# Substitutions in an antibody Fv against a YhcN/YlaJ family lipoprotein

The target is a YhcN/YlaJ family sporulation lipoprotein from Bacillaceae.

Target sequence: MIKRTNPEPMDIINGMDEKDEKGLISKVKETVANEDTIYDVIVVKNDKKIIVAYKVKHLQRFHMKKIEKTVTEHLEEKFPKNDFIVSSDYKIFLESVRLNELLKEKDVPEKKARKKFKEIEELQKELI

Starting Fv, with each chain numbered sequentially: VH: QVQLVQSGAELKKPGSSVKVSCKASGYTFTLHSMNWVKQAPGQGLEWIGRIAPFNGRTHYNQDFKDKATLTVDKSTNTAYMELSSLRSEDTAVYYCARGLPIGLEDWGQGTLVTVSS VL: DIQMTQSPSTLSASVGDRVTITCKASENIHEDVSWYQQKPGKAPKLLIYGADSLQTGVPSRFSGSGSGTDFTLTISSLQPDDFATYYCGQDYDEIFTFGQGTKVEVK

The predicted pose of the binder on its target:
């Protein structure tokens, strides 16, 4: 018998959130950060979708598309149950950091966080 | 609650070395860079370098690559900065700071290192 | 390395004044600027990240603006607690750099 209870719990999380109980976000962040060409990473998850944005080392910026392809393939191989939105674009990086900071606030509305996540996803589509 | 607690003040002679510690709590130590910053008396802030604790990878300000060595001990959540061949211009307060993607959010209380003959 | 040049080096102001501090990057860093406040004997405190995003717990009289190479920290109405030294910092290349600082002091 299914009980009708509370509203669905918030399932948007970030890589800096202690609510990452299974360590999925931590493992994604470590996988990307271990790439020699990358020096900074932000990871945010909404359900099965994961935004992975990063900064590429100055001398490697001629290879950003190759790095993006390599990172995407590695993540999809290691985490096949998730959909990755992978970006080296600084605007995606900054907006992902802003979403991460929003998620640290005590009374963040779930709809606001999901709206922000979707906006970042749409911004990435515009850049392709 | 994030805390960075640094080791106490050091008085050193020229030519010696010093190892400053920074013990972290309140977050997952391996997921954030640890940065070190120098402030000489009456001077501004000068970034020394950072270390990624999960793999030990470092980036140094060129001015400090032959002066400072950054290490971590993941079992104790502690970052270390060793300064070698100390000279009087190494007299400063040294801060550790936890790195976020766009800035240095959490800072230790600072460690005064005084180099005096 | 990317250099950050702050102006002015020292600024004399009174309580209630609007204070503006500028920081110029030697190359395009997009919005990868953070602003810090430091009081004597204390560690720096992050105020602003991403050029214009206010850190949690920072009073709304602080604001940041800018993109590319030119960035501004503004205090809309200076309070007694705001007399301090302010630094900009960039992390757009793998080498973090600070500006030289701006001391805001009592007029």
């Amino acid at each position: 018998m299914i009980k009708r209870t509370n509203p669905e719990p918030m399932d948007i999380i970030n890589g800096m959130d202690e609510k990452d109980e299974k360590g999925l976000i931590s493992k994604v962040k470590e996988t990307v950060a271990n790439e020699d060409t990358i020096y900074d990473v932000i990871v945010v998850k909404n359900d099965k979708k994961i935004i992975v944005a990063y900064k590429v080392k100055h001398l490697q910026r001629f290879h950003m598309k190759k790095i993006e392809k390599t990172v995407t393939e590695h993540l999809e191989e290691k985490f096949p149950k998730n959909d990755f939105i992978v970006s080296s674009d600084y605007k995606i990086f900054l907006e992902s950091v802003r979403l991460n900071e929003l998620l640290k606030e005590k009374d963040v509305p779930e709809k606001k966080a999901r709206k922000k996540f979707k906006e970042i996803e749409e911004l990435q589509k515009e850049l392709i | 609650q994030v805390q960075l607690v640094q080791s106490g003040a050091e008085l050193k002679k020229p030519g010696s070395s010093v190892k400053v510690s920074c013990k972290a709590s309140g977050y997952t130590f391996t997921l954030h860079s640890m940065n070190w910053v120098k402030q000489a008396p009456g001077q501004g802030l000068e970034w020394i370098g950072r270390i990624a604790p999960f793999n030990g990878r470092t980036h140094y300000n060129q001015d400090f690559k032959d002066k400072a060595t950054l290490t971590v001990d993941k079992s104790t959540n502690t970052a270390y900065m060793e300064l070698s061949s100390l000279r009087s211009e190494d007299t400063a307060v040294y801060y550790c700071a936890r790195g976020l993607p766009i800035g240095l959010e959490d800072w230790g209380q600072g460690t005064l290192v005084t180099v005096s003959s | 390395d990317i250099q950050m040049t702050q102006s002015p080096s020292t600024l004399s102001a009174s309580v209630g004044d609007r204070v503006t501090i500028t920081c110029k990057a030697s190359e395009n860093i997009h919005e990868d600027v953070s602003w810090y406040q430091q009081k004597p004997g204390k560690a720096p405190k992050l105020l602003i990240y991403g050029a214009d995003s206010l850190q949690t717990g920072v009073p709304s009289r602080f604001s940041g603006s800018g993109s590319g190479t030119d960035f501004t920290l503004t205090i809309s109405s200076l309070q007694p607690d705001d007399f301090a030294t302010y630094y900009c910092g960039q992390d757009y290349d793998e080498i973090f750099t600070f500006g030289q600082g701006t001391k805001v002091e009592v007029k």

All structures and outcomes here come from computation, not measurement.

## Candidate 1

Heavy p.Leu31Ser and p.Arg57Ile accompany light p.Glu31Val. Heavy Leu31 packs against target Ser26 and Lys29, heavy Arg57 hydrogen-bonds to the backbone of target Ala33 and Asn34, and light Glu31 grazes target Tyr90 and Leu94.

If these substitutions go ahead, the parent sequence is predicted to remain by far the better binder. No reliable pose emerges, so the cause is unresolved.

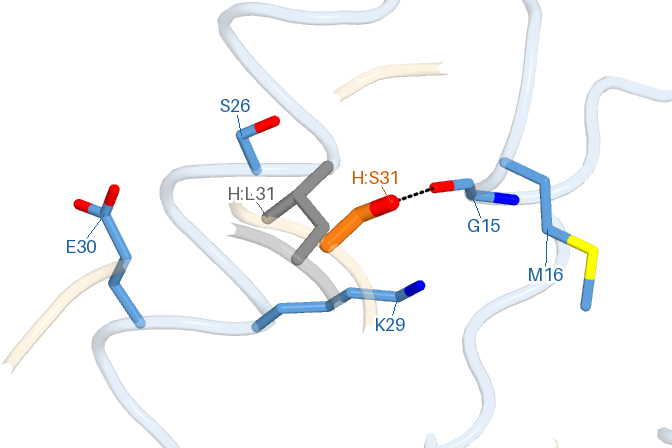
Heavy p.Leu31Ser near target Ser26 and Lys29, with the old side chain gray, the new one orange and target residues blue. Each close-up shows one of several predicted models, with close polar atoms joined by dashes; some don't hold up in repeat predictions, and the text doesn't count them.

## Candidate 2

Heavy p.Gly99Pro replaces a CDR-H3 glycine with no stable target contact.

When it is introduced, the modelled complex is tighter, and the substitution is kept. Pro99 makes no stable contact either, but heavy Leu100 gains packing against target Glu101, while heavy Pro101 loses contacts with target Ile42 and Lys55. Proline restricts the backbone and may hold the loop in a favorable shape.

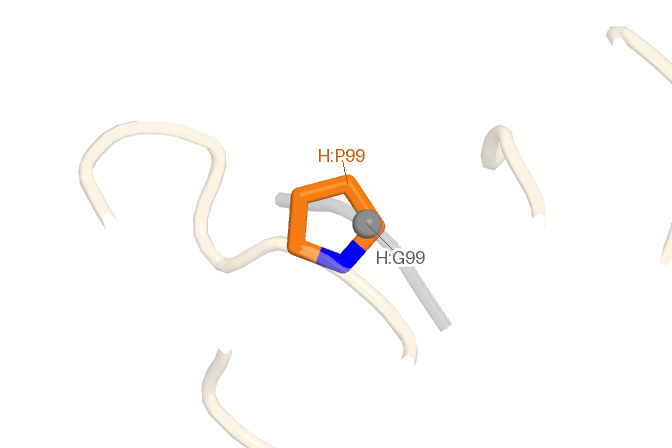
Heavy p.Gly99Pro, with no target residue close enough to draw.

## Candidate 3

Heavy p.Leu31Ser returns with heavy p.Leu100His and light p.Ser53Glu. Leu31 contacts target Ser26 and Lys29, Leu100 lies against target Val97 and Glu101, and Ser53 hydrogen-bonds to target Arg98.

The predicted interaction suffers badly, and the Fv cannot be placed with confidence. Replacing both leucines with polar residues may cost too much packing.

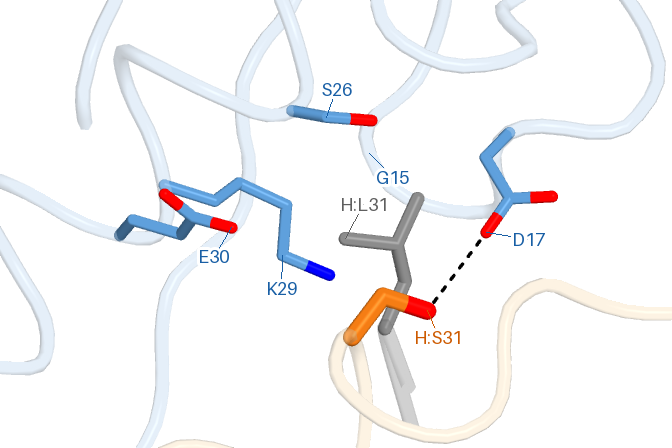
Heavy p.Leu31Ser near target Ser26, Lys29 and Glu30.

## Candidate 4

Heavy p.Leu100Ser is paired with light p.Asp93Ala. Leu100 covers target Val97 and Glu101, whereas Asp93 only brushes target Tyr39 and Arg61.

The pair severely compromises predicted affinity, leaving the binding mode uncertain. Lost leucine packing is a plausible cause, though Asp93 could also matter.

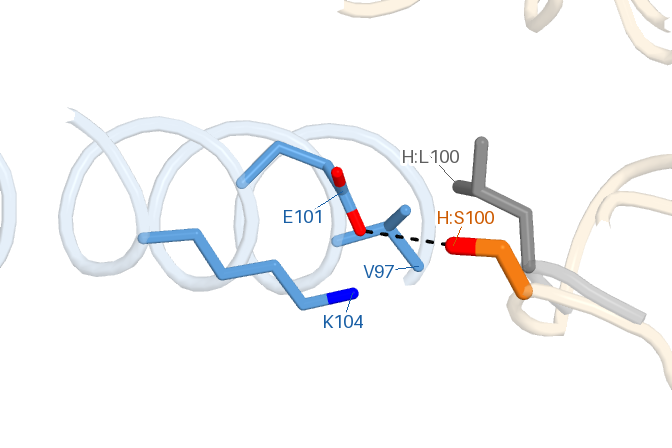
Heavy p.Leu100Ser near target Val97, Glu101 and Lys104.

## Candidate 5

The light chain takes p.Glu31Gln, p.Ser53Tyr and p.Tyr92Trp. Glu31 touches target Leu94, and Ser53 hydrogen-bonds to target Arg98. Tyr92 packs against target Arg61 and Tyr90, with backbone hydrogen bonds to target Tyr39 and Arg61.

With these in place, the parent sequence is expected to stay the better binder. Trp92 keeps the tyrosine's contacts, Gln31 adds a backbone bond to target Tyr90, and Tyr53 trades its hydrogen bond for packing. Light Gly50 also loses a backbone bond to target Arg98, which may prefer polar partners.

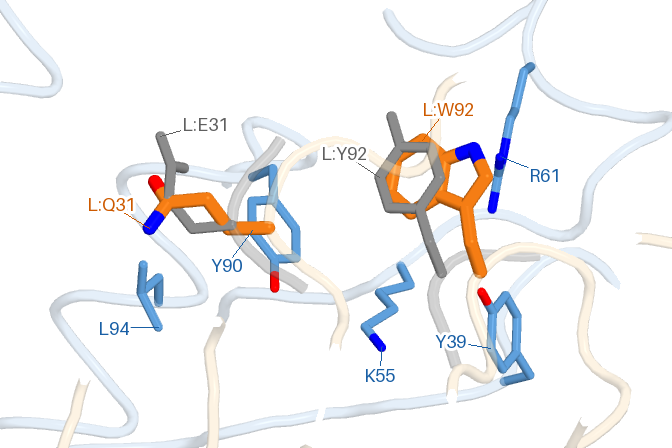
Light p.Tyr92Trp and p.Glu31Gln near target Tyr39, Arg61, Tyr90 and Leu94.

## Candidate 6

Light p.Asp91Gly and p.Tyr92Leu alter CDR-L3. Asp91 forms a salt bridge with target Lys55 but sits near the like-charged target Asp40. Tyr92 contacts target Tyr39, Arg61 and Tyr90.

Once they are introduced, the computed complex is tighter, and both are carried forward. Gly91 retains a backbone bond to target Lys55, Leu92 makes only slight contact, and heavy Pro101 now reaches target Asp40. Relief of charge repulsion may outweigh the lost salt bridge, although neither substitution is tested alone.

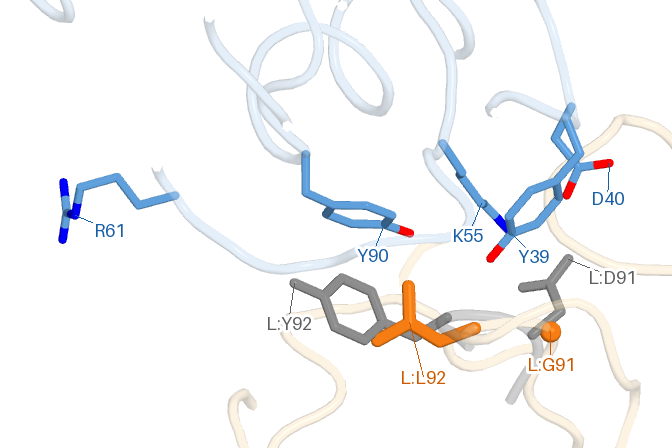
Light p.Tyr92Leu and p.Asp91Gly near target Tyr39, Asp40, Lys55 and Tyr90.

## Candidate 7

Heavy p.Pro101Leu joins light p.Glu94Phe. Pro101 rests on target Asp40, Phe93 and Val97, and Glu94 on target Tyr39 and Lys57.

The modelled interaction suffers greatly. Leu101 adds contacts with target Ile42 and Lys55, while Phe94 keeps its packing but loses a backbone bond to target Tyr39. The contacts hardly explain so large a drop, and lost proline rigidity may contribute.

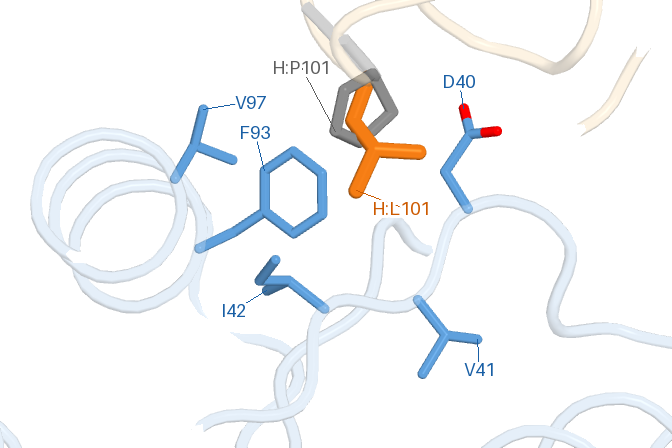
Heavy p.Pro101Leu near target Asp40, Ile42, Phe93 and Val97.

## Candidate 8

Light p.Tyr49Leu comes with light p.Asp93Asn. Framework Tyr49 spans target Val97, Arg98 and Glu101, and Asp93 makes a backbone bond to target Tyr39.

These substitutions sharply compromise expected affinity, and no dependable pose is found. Leucine may cover the target helix less well than an aromatic ring, but the lost aspartate charge is another suspect.

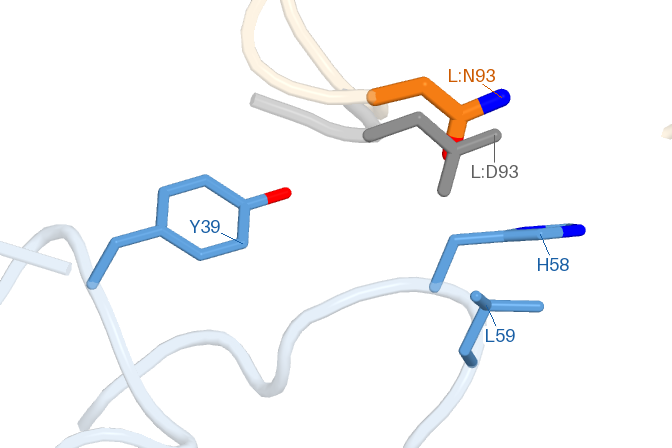
Light p.Asp93Asn near target Tyr39, His58 and Leu59.

## Candidate 9

The heavy chain takes p.Leu31Val, p.Leu100Ser and p.Glu105Gln. Leu31 contacts target Ser26 and Lys29, and Leu100 target Val97 and Glu101. Glu105 forms a salt bridge with target Lys104, close to the like-charged target Glu101.

If all three go ahead, the parent sequence is predicted to bind better. Val31 keeps only target Lys29, Ser100 scarcely reaches the helix, and Gln105 hydrogen-bonds to target Glu101 and Lys104. Reduced packing and the missing salt bridge may outweigh the relieved repulsion.

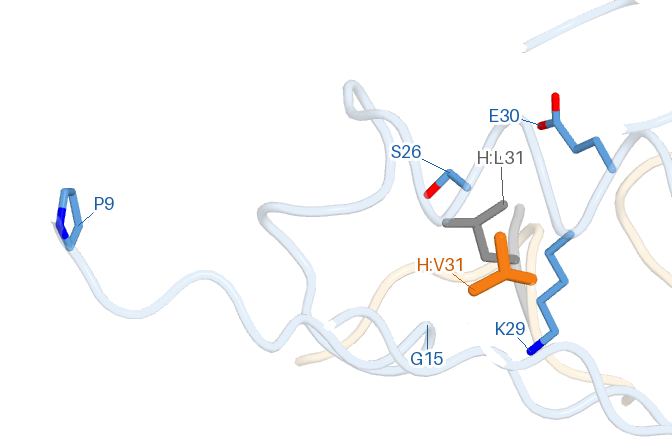
Heavy p.Leu31Val near target Ser26, Lys29 and Glu30.

## Candidate 10

Heavy p.Ile102Val shortens a side chain lying against target Phe93, Leu94 and Val97.

With valine introduced, the complex is predicted to be about as tight, and the parent sequence stays. Val102 packs only against target Phe93, suggesting that a smaller hydrophobic residue suffices.

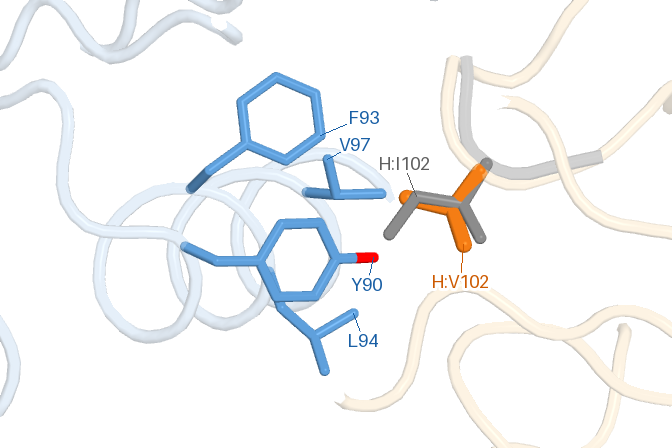
Heavy p.Ile102Val near target Phe93, Leu94 and Val97.

## Candidate 11

Heavy p.Ala52Leu accompanies light p.Gln55His and p.Glu94Val. Ala52 has no persistent contact, Gln55 grazes target Glu101, and Glu94 lies against target Tyr39 and Lys57.

The computed interaction benefits, and all three enter the parent sequence. His55 and Val94 preserve the old contacts, and Leu52 brushes target Ala33. Heavy Phe54 and Arg57 now engage that alanine too, so CDR-H2 may sit better, but the credit cannot be divided.

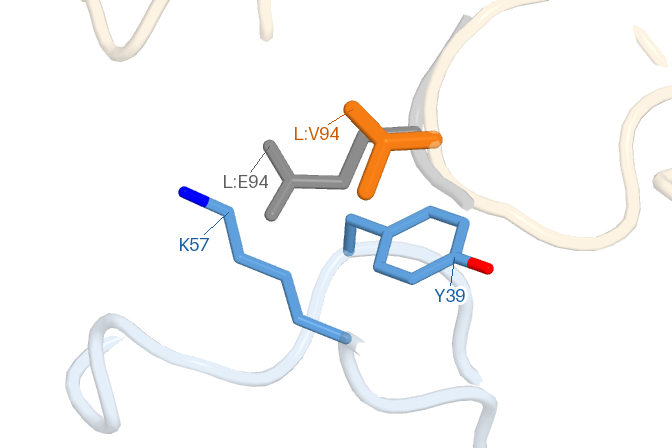
Light p.Glu94Val near target Tyr39 and Lys57.

## Candidate 12

Heavy p.Leu52Met replaces the leucine that brushes target Ala33.

The substitution essentially spares predicted affinity, and leucine is retained. Met52 has no lasting contact, so direct packing here probably contributes little.

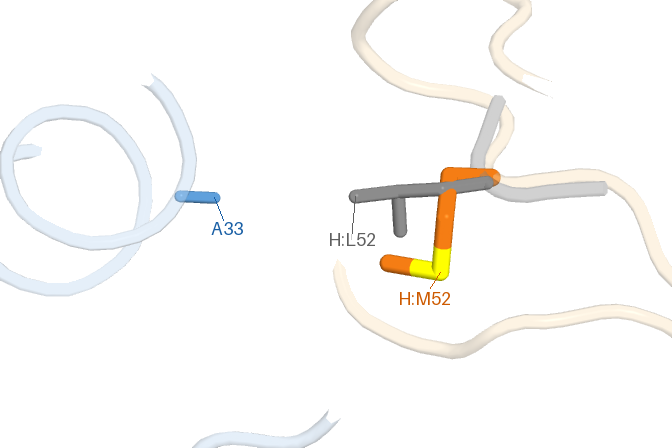
Heavy p.Leu52Met near target Ala33.

## Candidate 13

Heavy p.Ile102Thr joins light p.Ser53Thr and p.Gly91Ala. Ile102 contacts target Phe93, Leu94 and Val97, Ser53 hydrogen-bonds to target Arg98, and the Gly91 backbone bonds to target Lys55.

Should these go ahead, the parent sequence is expected to remain the better binder. Both light-chain bonds survive, but Thr102 packs only against target Val97, and heavy Pro101 loses that residue. Since similarly sized valine is tolerated, threonine's hydroxyl may suit this hydrophobic patch poorly, though its effect is not isolated.

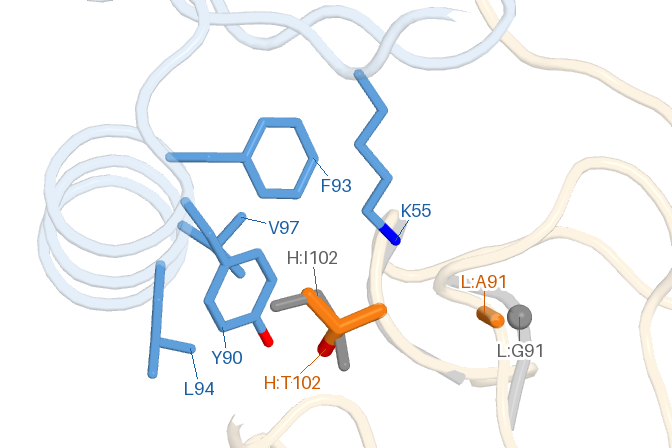
Heavy p.Ile102Thr and light p.Gly91Ala near target Lys55, Phe93, Leu94 and Val97.

## Candidate 14

The heavy chain takes p.Asn55Met, p.Arg57Asn and p.Pro101Val. Asn55 grazes target Ala33. Arg57 hydrogen-bonds to the backbone of target Ala33 and Glu35 and packs against target Asp36. Pro101 rests on target Phe93 and Val97.

When they are introduced, the modelled complex is much weaker. Met55 skims target Asn34, Asn57 loses steady contact, and Val101 keeps the proline's packing, while heavy Leu100 loses target Val97. The shorter reach of asparagine and a looser CDR-H3 may both contribute.

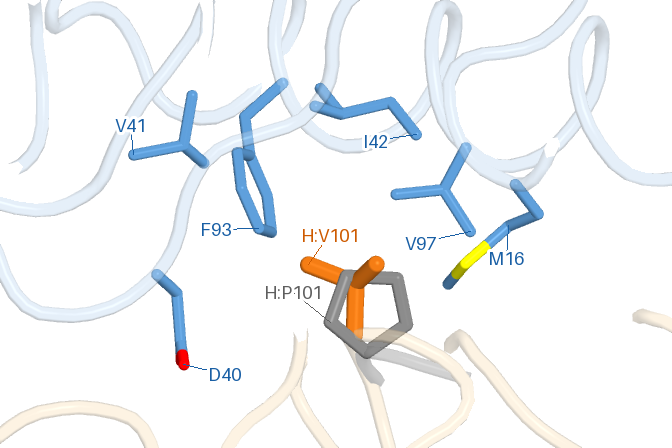
Heavy p.Pro101Val near target Asp40, Ile42, Phe93 and Val97.

## Candidate 15

Heavy p.Ile102Tyr is paired with light p.Asp32Leu. Ile102 lies against target Phe93, Leu94 and Val97. Asp32 forms a salt bridge with target Lys55 and has packing and a backbone bond with target Tyr90.

The predicted interaction suffers heavily, and the pose shifts. Tyr102 exchanges target Val97 for Lys55, while Leu32 keeps only its packing. A bulky ring beside a lysine stripped of its charge partner probably fits poorly, despite a new salt bridge from light Glu31 to target Lys91.

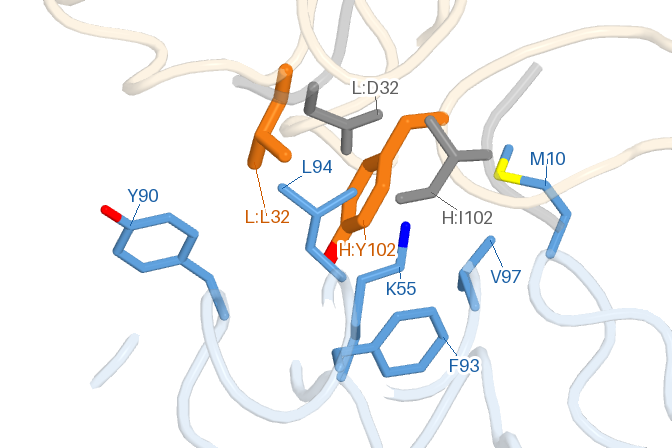
Heavy p.Ile102Tyr and light p.Asp32Leu near target Lys55, Tyr90, Phe93 and Leu94.

## Candidate 16

Heavy p.Leu100Phe enlarges the side chain covering target Val97 and Glu101.

The substitution compromises computed affinity and is not kept. Phe100 touches the same residues, so the contacts offer no explanation. Leucine's shape may simply fit better.

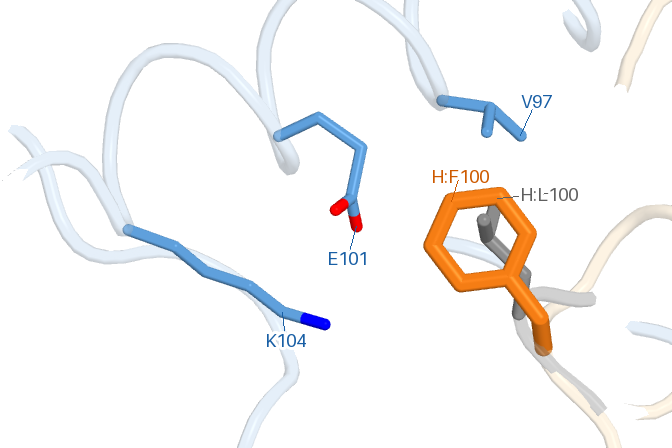
Heavy p.Leu100Phe near target Val97, Glu101 and Lys104.

## Final design and the target's preferences

Candidate 11 is the best overall, with a confidently modelled interface and far better predicted binding than the starting Fv. It carries heavy p.Ala52Leu and p.Gly99Pro, and light p.Gln55His, p.Asp91Gly, p.Tyr92Leu and p.Glu94Val.

Final sequence: VH: QVQLVQSGAELKKPGSSVKVSCKASGYTFTLHSMNWVKQAPGQGLEWIGRILPFNGRTHYNQDFKDKATLTVDKSTNTAYMELSSLRSEDTAVYYCARPLPIGLEDWGQGTLVTVSS VL: DIQMTQSPSTLSASVGDRVTITCKASENIHEDVSWYQQKPGKAPKLLIYGADSLHTGVPSRFSGSGSGTDFTLTISSLQPDDFATYYCGQGLDVIFTFGQGTKVEVK

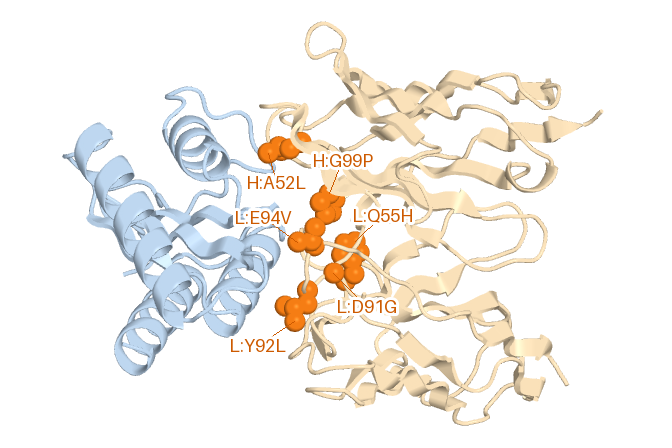
The final complex, with the target pale blue, the Fv pale orange and side chains that differ from the start as orange spheres.

The predictions favor a compact, hydrophobic CDR-H3 against the target helix bearing Phe93, Leu94 and Val97. That means heavy Pro99, Leu100, Pro101 and either isoleucine or valine at 102. Single substitutions support the choices at 99, 100 and 102, while the remaining preferences rest on combined changes.

Around this core, the favored designs pair light Asp32 with target Lys55, light Asp52 and Ser53 with target Arg98, and heavy Glu105 with target Lys104. Light Tyr49 covers the same helix, and heavy Leu31 and the long Arg57 hold the target stretch from Ser26 to Asp36. In light CDR-L3, Gly91, Leu92, Asp93 and Val94 suit the surface around target Tyr39.

The predictions argue against polar or aromatic residues at heavy 100 and 102, against replacing heavy Pro101, and tentatively against an acidic light residue 91 beside target Asp40. Extra bulk or added contacts alone do not ensure better predicted binding.